# Mutating an antibody Fv against cold-shock protein

The target is cold-shock protein: MATGTVKWFNATKGFGFIQPDAGGADVFVHISAVERAGLRSLADGQKVSYEVEQDRRTGKSSAGNLQAI

The starting Fv, numbered sequentially along each chain, is: VH: QVQLQESGPGLVKPSETLSLTCSVSGGSVRGHSLTWIRQPPGKGLEWVGYIFNKRRRNYNPSLKSRITISVAPSKNHFSLELTSMTAADTAVYYCARDNYEDYSGSYYWGQGTLVTVSS VL: DIVMTQSPVSLPVTPGEPASISCNSSQSLLHSGGVNSLDWYLQKPGQSPKLMIYLASNRDFGVPDRFSGSGSGTDFTLKISRVEAEDVGVYYCMQDKNGTMTFGPGTRVDIK

Backbone model:
Amino acid sequence: MATGTVKWFNATKGFGFIQPDAGGADVFVHISAVERAGLRSLADGQKVSYEVEQDRRTGKSSAGNLQAI
Amino acid sequence: QVQLQESGPGLVKPSETLSLTCSVSGGSVRGHSLTWIRQPPGKGLEWVGYIFNKRRRNYNPSLKSRITISVAPSKNHFSLELTSMTAADTAVYYCARDNYEDYSGSYYWGQGTLVTVSS
Amino acid sequence: DIVMTQSPVSLPVTPGEPASISCNSSQSLLHSGGVNSLDWYLQKPGQSPKLMIYLASNRDFGVPDRFSGSGSGTDFTLKISRVEAEDVGVYYCMQDKNGTMTFGPGTRVDIK
């Protein structure tokens, strides 16, 4: 379980990025993960907890199991 | 290599409903924002609306009461219905799909189809 | 709604000379993470719009480096350092920050 701050999120494009509290590369978040968490959207600067998952289609890391904190 | 192609009638009578279909190849409609944009001849681009996952929609407020956007994932299509057509609705209609996989924020666009409203 | 404006409306340019197009939004397009939801499109005659610059300053794949975008918040600029004949067309800025998509009215670039 990791925590971070939403760097930006664009619901029209369907994605955004989370800046990890622990540092390192920004973590991609897709709008489907936001919807699975029961959230309508993510706001700039919103604090979240998440799990880093690997997207099988792209091989890239993405956020899952999101929660607002 | 994602490609989008609009199809539907090129001529619609006043007061009738426009129905357009966008066919997607080289990629999927599932999990993507699916958008319609139009351009009256000689004029600028106007957003019509988008749909995501059959549930999330947003429409241009000036057209909102006349728009239905739907998706048929099994056919890899999405559609626009625009009711009560008038001459002001004559335009080239474009479909578009997001390209979130490249993180660029770009969209794949169709080639456009001209729809003329004429009696 | 966010209102987008552009200037000039029409921009005749001598080949090899620079061009500059301005775009203004009625609300800030800047996210707290320092990213602006502002894209630039070129529509060449008879073609669909093509993305040139995304997120205010990033060139899309295949876009020549003579194109550059700058600005933040509400004021944005597209520059072409040396205009070529293939650059003719209408340039649109577009915002999609707030779950809507709004285009500027366009700037027509022509060779004079």

Every structure and binding outcome here is predicted by computation rather than measured.

## Light Ser37Thr

Light Ser37, in CDR-L1, only grazes target Asn10. Does mutating it to threonine weaken the interaction?

Yes, predicted binding weakens, so the starting design remains the reference, the best so far. No reliable pose emerges to explain why, though the added methyl may crowd the loop.

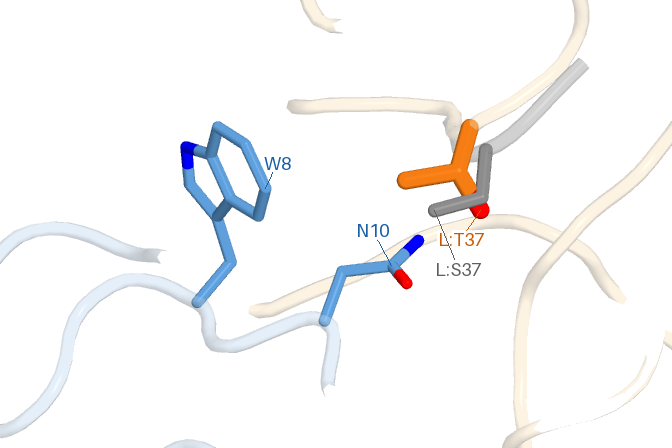
Light Ser37Thr beside target Trp8 and Asn10, with the old side chain gray, the new one orange and target residues blue. Here and below, any dashes link polar atoms that lie close in one sampled model; some don't hold up in repeat predictions, and the text doesn't count them.

## Heavy Tyr103Phe and Tyr107Ser, light Lys97Ala

In CDR-H3, heavy Tyr103 rests against target Phe17, Phe28 and Lys60, while heavy Tyr107 brushes target Thr12 and Lys13. Light Lys97 makes no lasting contact. Do these mutations favour binding or disfavour it?

They strongly disfavour it in the prediction, and the complex cannot be placed with confidence. Losing a hydroxyl and a ring from CDR-H3 may matter, but no single mutation can be blamed.

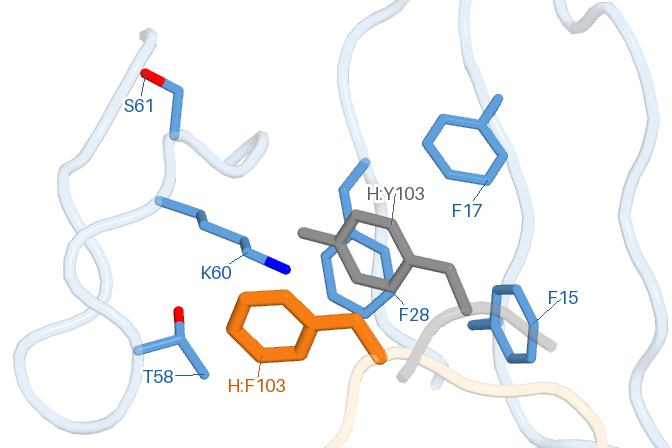
Heavy Tyr103Phe, laid onto the reference pose, near target Phe17, Phe28 and Lys60.

## Light Asp39Glu, Gly99Tyr and Thr100Val

Light Asp39 forms a salt bridge with target Lys13, and light Gly99 and Thr100, in CDR-L3, skim target Thr12. Is this design worth synthesizing for tighter binding?

Probably not, as predicted binding looks unchanged. Glutamate keeps the bridge, while the tyrosine meets target Ala11 and hydrogen-bonds through its backbone to target Thr12. Light Asp96 loses some contact with target Asn10 and Lys13, perhaps cancelling the gains.

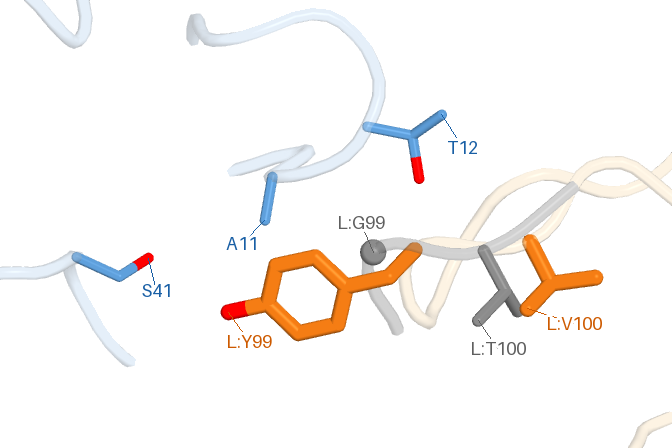
Light Gly99Tyr and Thr100Val near target Ala11 and Thr12.

## Heavy Tyr100Val and Tyr103Trp, light His31Asn

Heavy Tyr100 covers target Phe15, Phe28 and His30 and hydrogen-bonds to target Arg57, and heavy Tyr103 shares this aromatic patch. Light His31 contacts target Trp8 and Asp44. Should we expect the mutations to leave binding intact, or change it?

Expect a change for the worse. There is no dependable pose, but reshaping these aromatic side chains together plausibly spoils their fit against the target's rings.

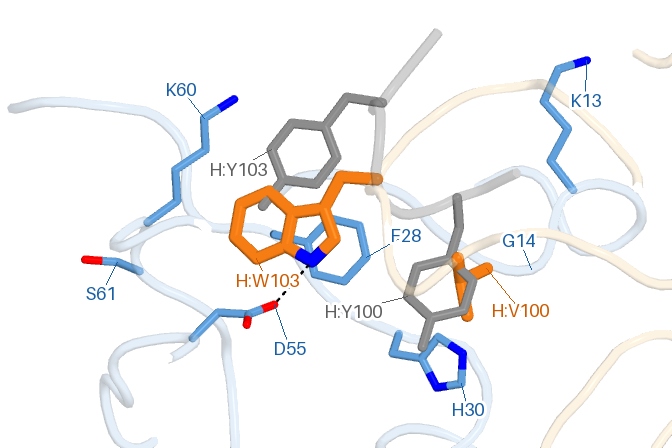
Heavy Tyr100Val and Tyr103Trp near target Phe28, His30 and Lys60.

## Heavy Gly31Asp

The backbone of heavy Gly31, in CDR-H1, hydrogen-bonds to target His30. Does aspartate weaken the interaction?

No, the modelled interaction tightens, and this design becomes the reference. The backbone bond persists, while hydrogen bonds from heavy Asn53 to target Glu35 and heavy Tyr100 to target Arg57 disappear. These contacts do not explain the gain.

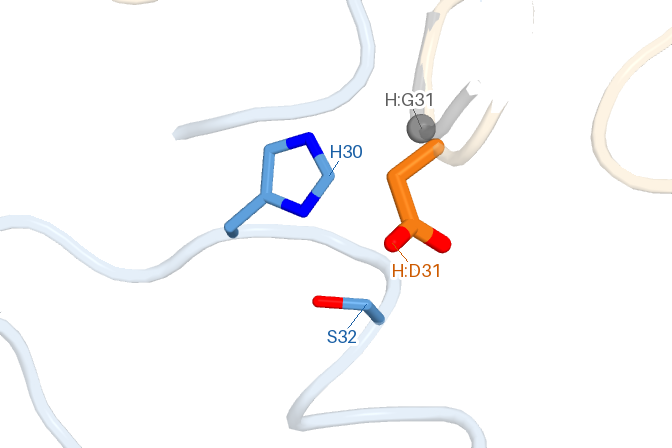
Heavy Gly31Asp beside target His30 and Ser32.

## Heavy Tyr50Met, Asn53Thr and Tyr100Asp

In CDR-H2, heavy Tyr50 leans on target Thr12 and heavy Asn53 just reaches target Glu35. Heavy Tyr100 still covers the aromatic patch. Do these mutations favour binding or disfavour it?

They are predicted to disfavour it heavily, leaving no trustworthy pose. Burying a carboxylate against phenylalanines is probably costly, although the other mutations may contribute.

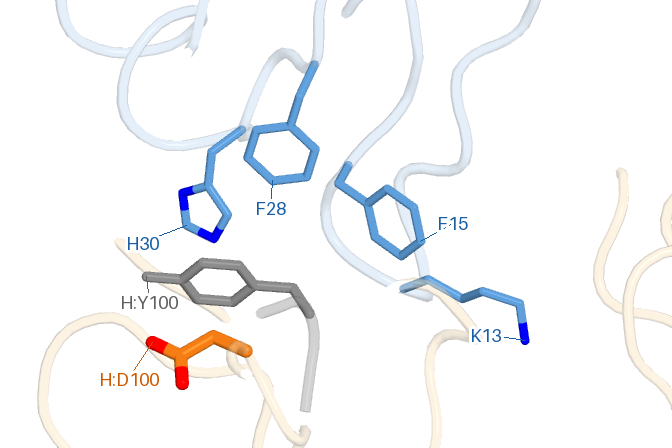
Heavy Tyr100Asp, laid onto the reference pose, near target Phe15, Phe28 and His30.

## Light Leu55Phe

Light Leu55, in CDR-L2, sits against target Trp8. Is the phenylalanine design worth making for a tighter grip?

Probably not, since computed binding is about the same. The ring keeps target Trp8 and reaches target Lys13, while other contacts come and go. Either hydrophobic side chain seems adequate.

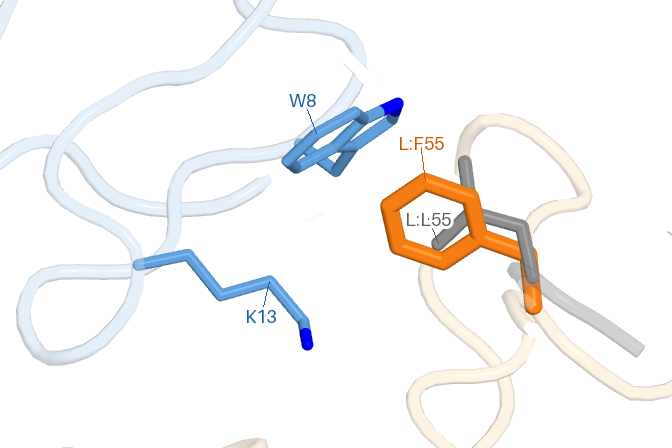
Light Leu55Phe beside target Trp8 and Lys13.

## Heavy Tyr107Lys

Heavy Tyr107 lightly touches target Thr12 and Lys13. Should we expect lysine to leave binding intact, or change it?

Predicted binding changes for the worse. The lysine finds no stable partner, and light Gly33 loses its backbone bond to target Lys7. A positive charge may be unwelcome near target Lys13.

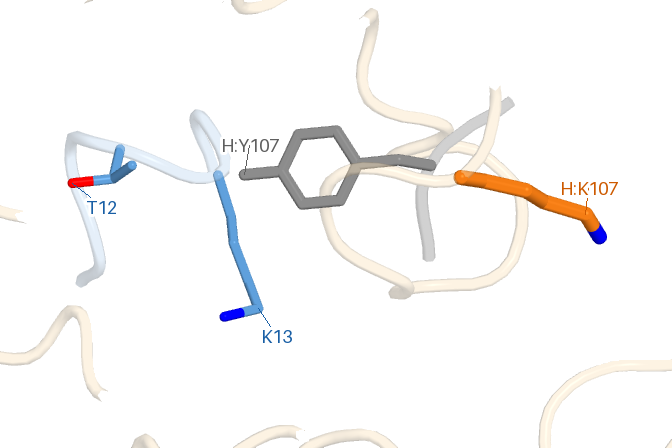
Heavy Tyr107Lys near target Thr12 and Lys13.

## Heavy Tyr100His

Heavy Tyr100 lies across target Phe15, Phe28 and His30. Does histidine weaken the interaction?

Yes, the model says it does. Histidine keeps those neighbours and even adds a hydrogen bond to target His30. Its smaller, more polar ring probably covers the patch less well, which also fits the designs containing valine or aspartate here.

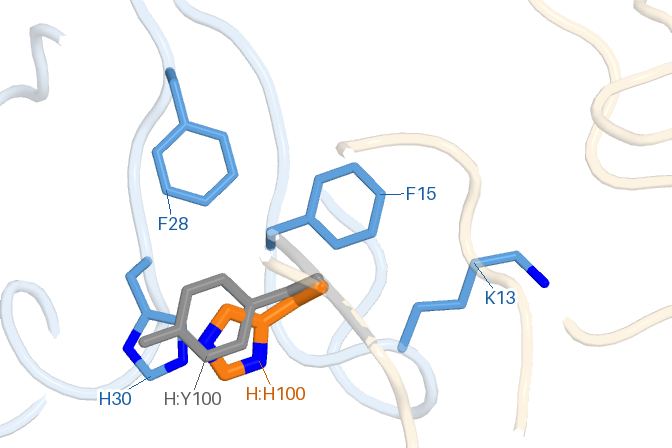
Heavy Tyr100His against target Phe15, Phe28 and His30.

## Heavy Asp31Gln, light His31Lys and Asp96Glu

Heavy Asp31 bonds through its backbone to target His30, and light His31 engages target Trp8 and Asp44. Light Asp96 hydrogen-bonds to target Asn10, touches Thr12 and pairs with Lys13. Does this combination favour binding or disfavour it?

It sharply disfavours predicted binding, and no convincing pose results. A longer acid might disrupt the network around light Asp96, but the mutations' effects cannot be separated.

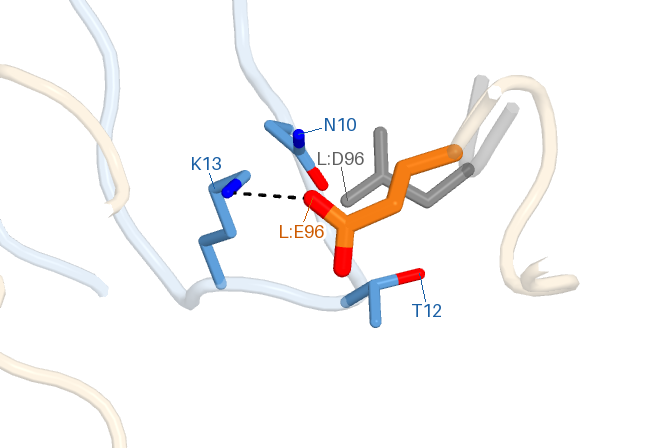
Light Asp96Glu near target Asn10, Thr12 and Lys13.

## Heavy Ser33Ile

Heavy Ser33, in CDR-H1, hydrogen-bonds to the backbone of target Thr12. Is the isoleucine design worth synthesizing if the goal is tighter binding?

Yes, likely so: predicted binding improves greatly, making this the reference. Isoleucine nestles against target Thr12 and Gly14. Heavy Tyr107 and light Asp96 gain hydrogen bonds to that threonine, though heavy Asp31 loses its bond to target His30. Nonpolar bulk appears to suit this turn of the target better than a small hydroxyl.

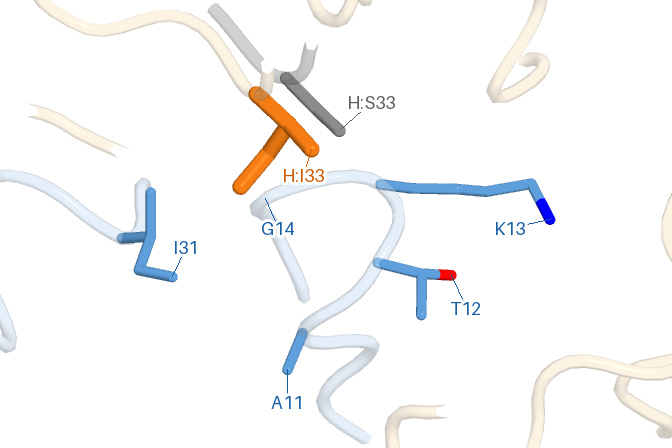
Heavy Ser33Ile beside target Thr12, Lys13 and Gly14.

## Heavy Tyr50Arg

Heavy Tyr50 presses on target Thr12. Should we expect arginine to preserve binding, or change it?

Expect weaker binding. Arginine still touches that threonine, but the pose shifts, parting heavy Ile33 from target Thr12 and heavy Phe52 from target His30. New contacts elsewhere apparently do not compensate, and the rigid ring may help position its neighbours.

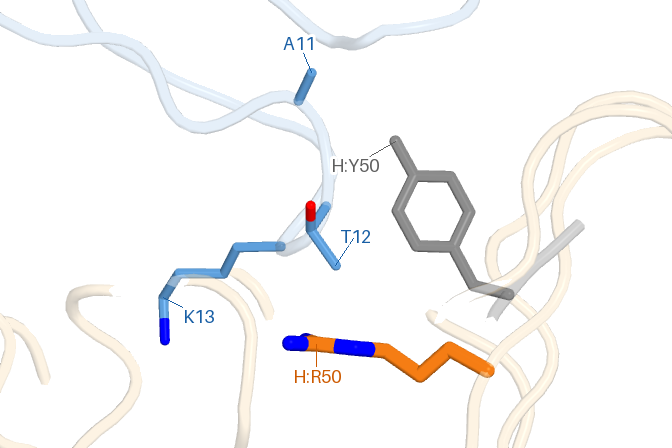
Heavy Tyr50Arg near target Ala11, Thr12 and Lys13.

## Heavy Gly105Tyr

Heavy Gly105, in CDR-H3, has only glancing contact with target Lys13 and Phe15. Does tyrosine weaken the interaction?

Yes, the computed interaction weakens. The ring reaches target Trp8, Lys13 and Phe15, but heavy Tyr100 loses target Phe15 and heavy Tyr103 loses target Phe17. The newcomer seems to displace better-placed rings.

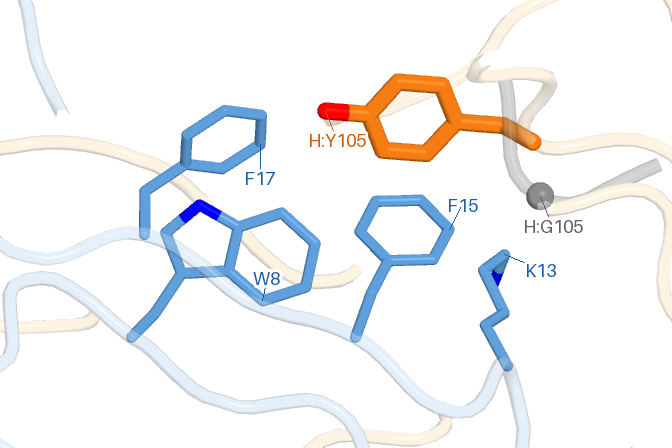
Heavy Gly105Tyr among target Trp8, Lys13, Phe15 and Phe17.

## Heavy Arg56Phe, Asp98Pro and Glu101Asp

Heavy Arg56, in CDR-H2, touches target Ile31 and hydrogen-bonds to the target backbone at Leu39 and Arg40. In CDR-H3, heavy Asp98 grazes target Lys13, while heavy Glu101 pairs with target Arg57 and contacts Thr58. Do these mutations favour binding or disfavour it?

They favour it in the prediction, and all pass into the reference. Phenylalanine lies against target Ile31, Glu35 and Arg40, proline stays marginal, and the new aspartate's backbone bonds to target Lys60. Heavy Asp31 regains its bond to target His30 but sits near the like-charged target Glu35. Better packing or a stiffer loop could explain the gain, though no mutation is tested alone.

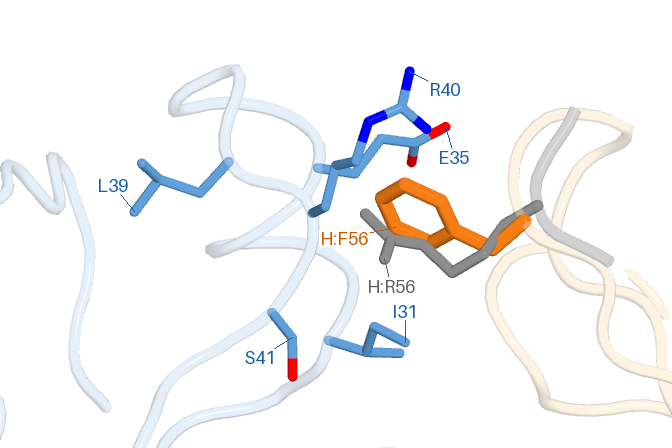
Heavy Arg56Phe beside target Ile31, Glu35 and Arg40.

## Heavy Asp101Ser

Heavy Asp101 hydrogen-bonds through its backbone to target Lys60. Is the serine design worth making for tighter binding?

Probably not; modelled binding holds level, and the reference keeps aspartate. Serine makes the same backbone bond, suggesting that the charge is dispensable.

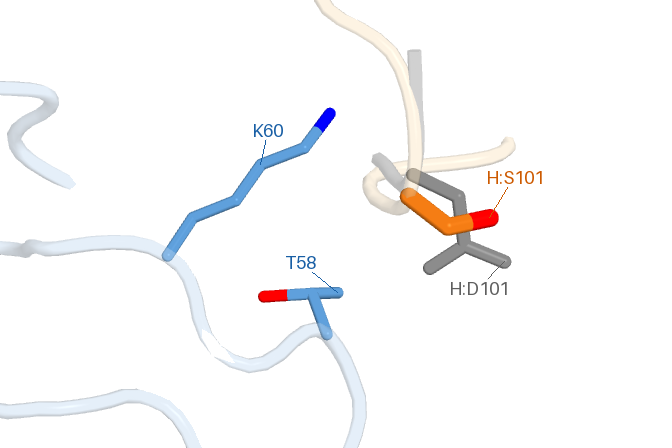
Heavy Asp101Ser near target Thr58 and Lys60.

## Light Ser32Lys

The backbone of light Ser32, in CDR-L1, bonds to target Asp44. Should we expect lysine to leave binding intact, or change it?

Expect it to stay intact, so the reference stands. Lysine keeps the bond and lies along target Asp44 without forming a salt bridge, which may be why it adds little.

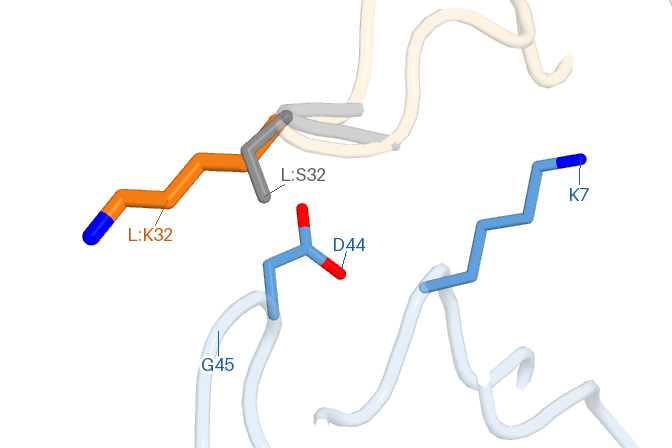
Light Ser32Lys near target Lys7, Asp44 and Gly45.

## What this target wants from a binder

The best design carries heavy Gly31Asp, Ser33Ile, Arg56Phe, Asp98Pro and Glu101Asp. Its interface is confidently modelled, and it is predicted to bind far better than the start.

Its sequence is: VH: QVQLQESGPGLVKPSETLSLTCSVSGGSVRDHILTWIRQPPGKGLEWVGYIFNKRFRNYNPSLKSRITISVAPSKNHFSLELTSMTAADTAVYYCARPNYDDYSGSYYWGQGTLVTVSS VL: DIVMTQSPVSLPVTPGEPASISCNSSQSLLHSGGVNSLDWYLQKPGQSPKLMIYLASNRDFGVPDRFSGSGSGTDFTLKISRVEAEDVGVYYCMQDKNGTMTFGPGTRVDIK

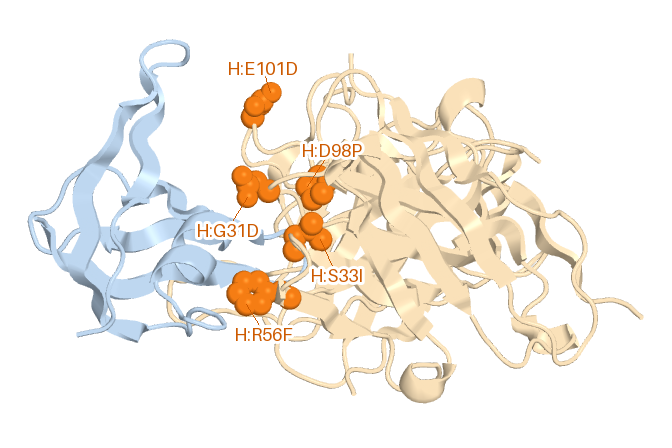
The final complex, with the target pale blue, the binder pale orange and mutated side chains as orange spheres.

The predictions favour tyrosines at heavy 100 and 103 over target Phe15, Phe17, Phe28 and His30, with the clearest evidence at heavy 100. Around target Thr12, they favour nonpolar isoleucine at heavy 33, supported by tyrosines at heavy 50 and 107. Aspartate at heavy 31 helps for unclear reasons, and phenylalanine at heavy 56, joining heavy Phe52 against the target's helix, is favoured as part of a combination.

In the modelled light chain, acids at 39 and 96 hold target Lys13, while light His31, Val35 and a hydrophobic residue at light 55 surround target Trp8. Heavy 101 and light 32, which bond through their backbones, tolerate the swaps tried alone.

The predictions argue against positive charges at heavy 50 or 107, smaller or more polar residues at heavy 100, bulk at heavy 105 and threonine at light 37.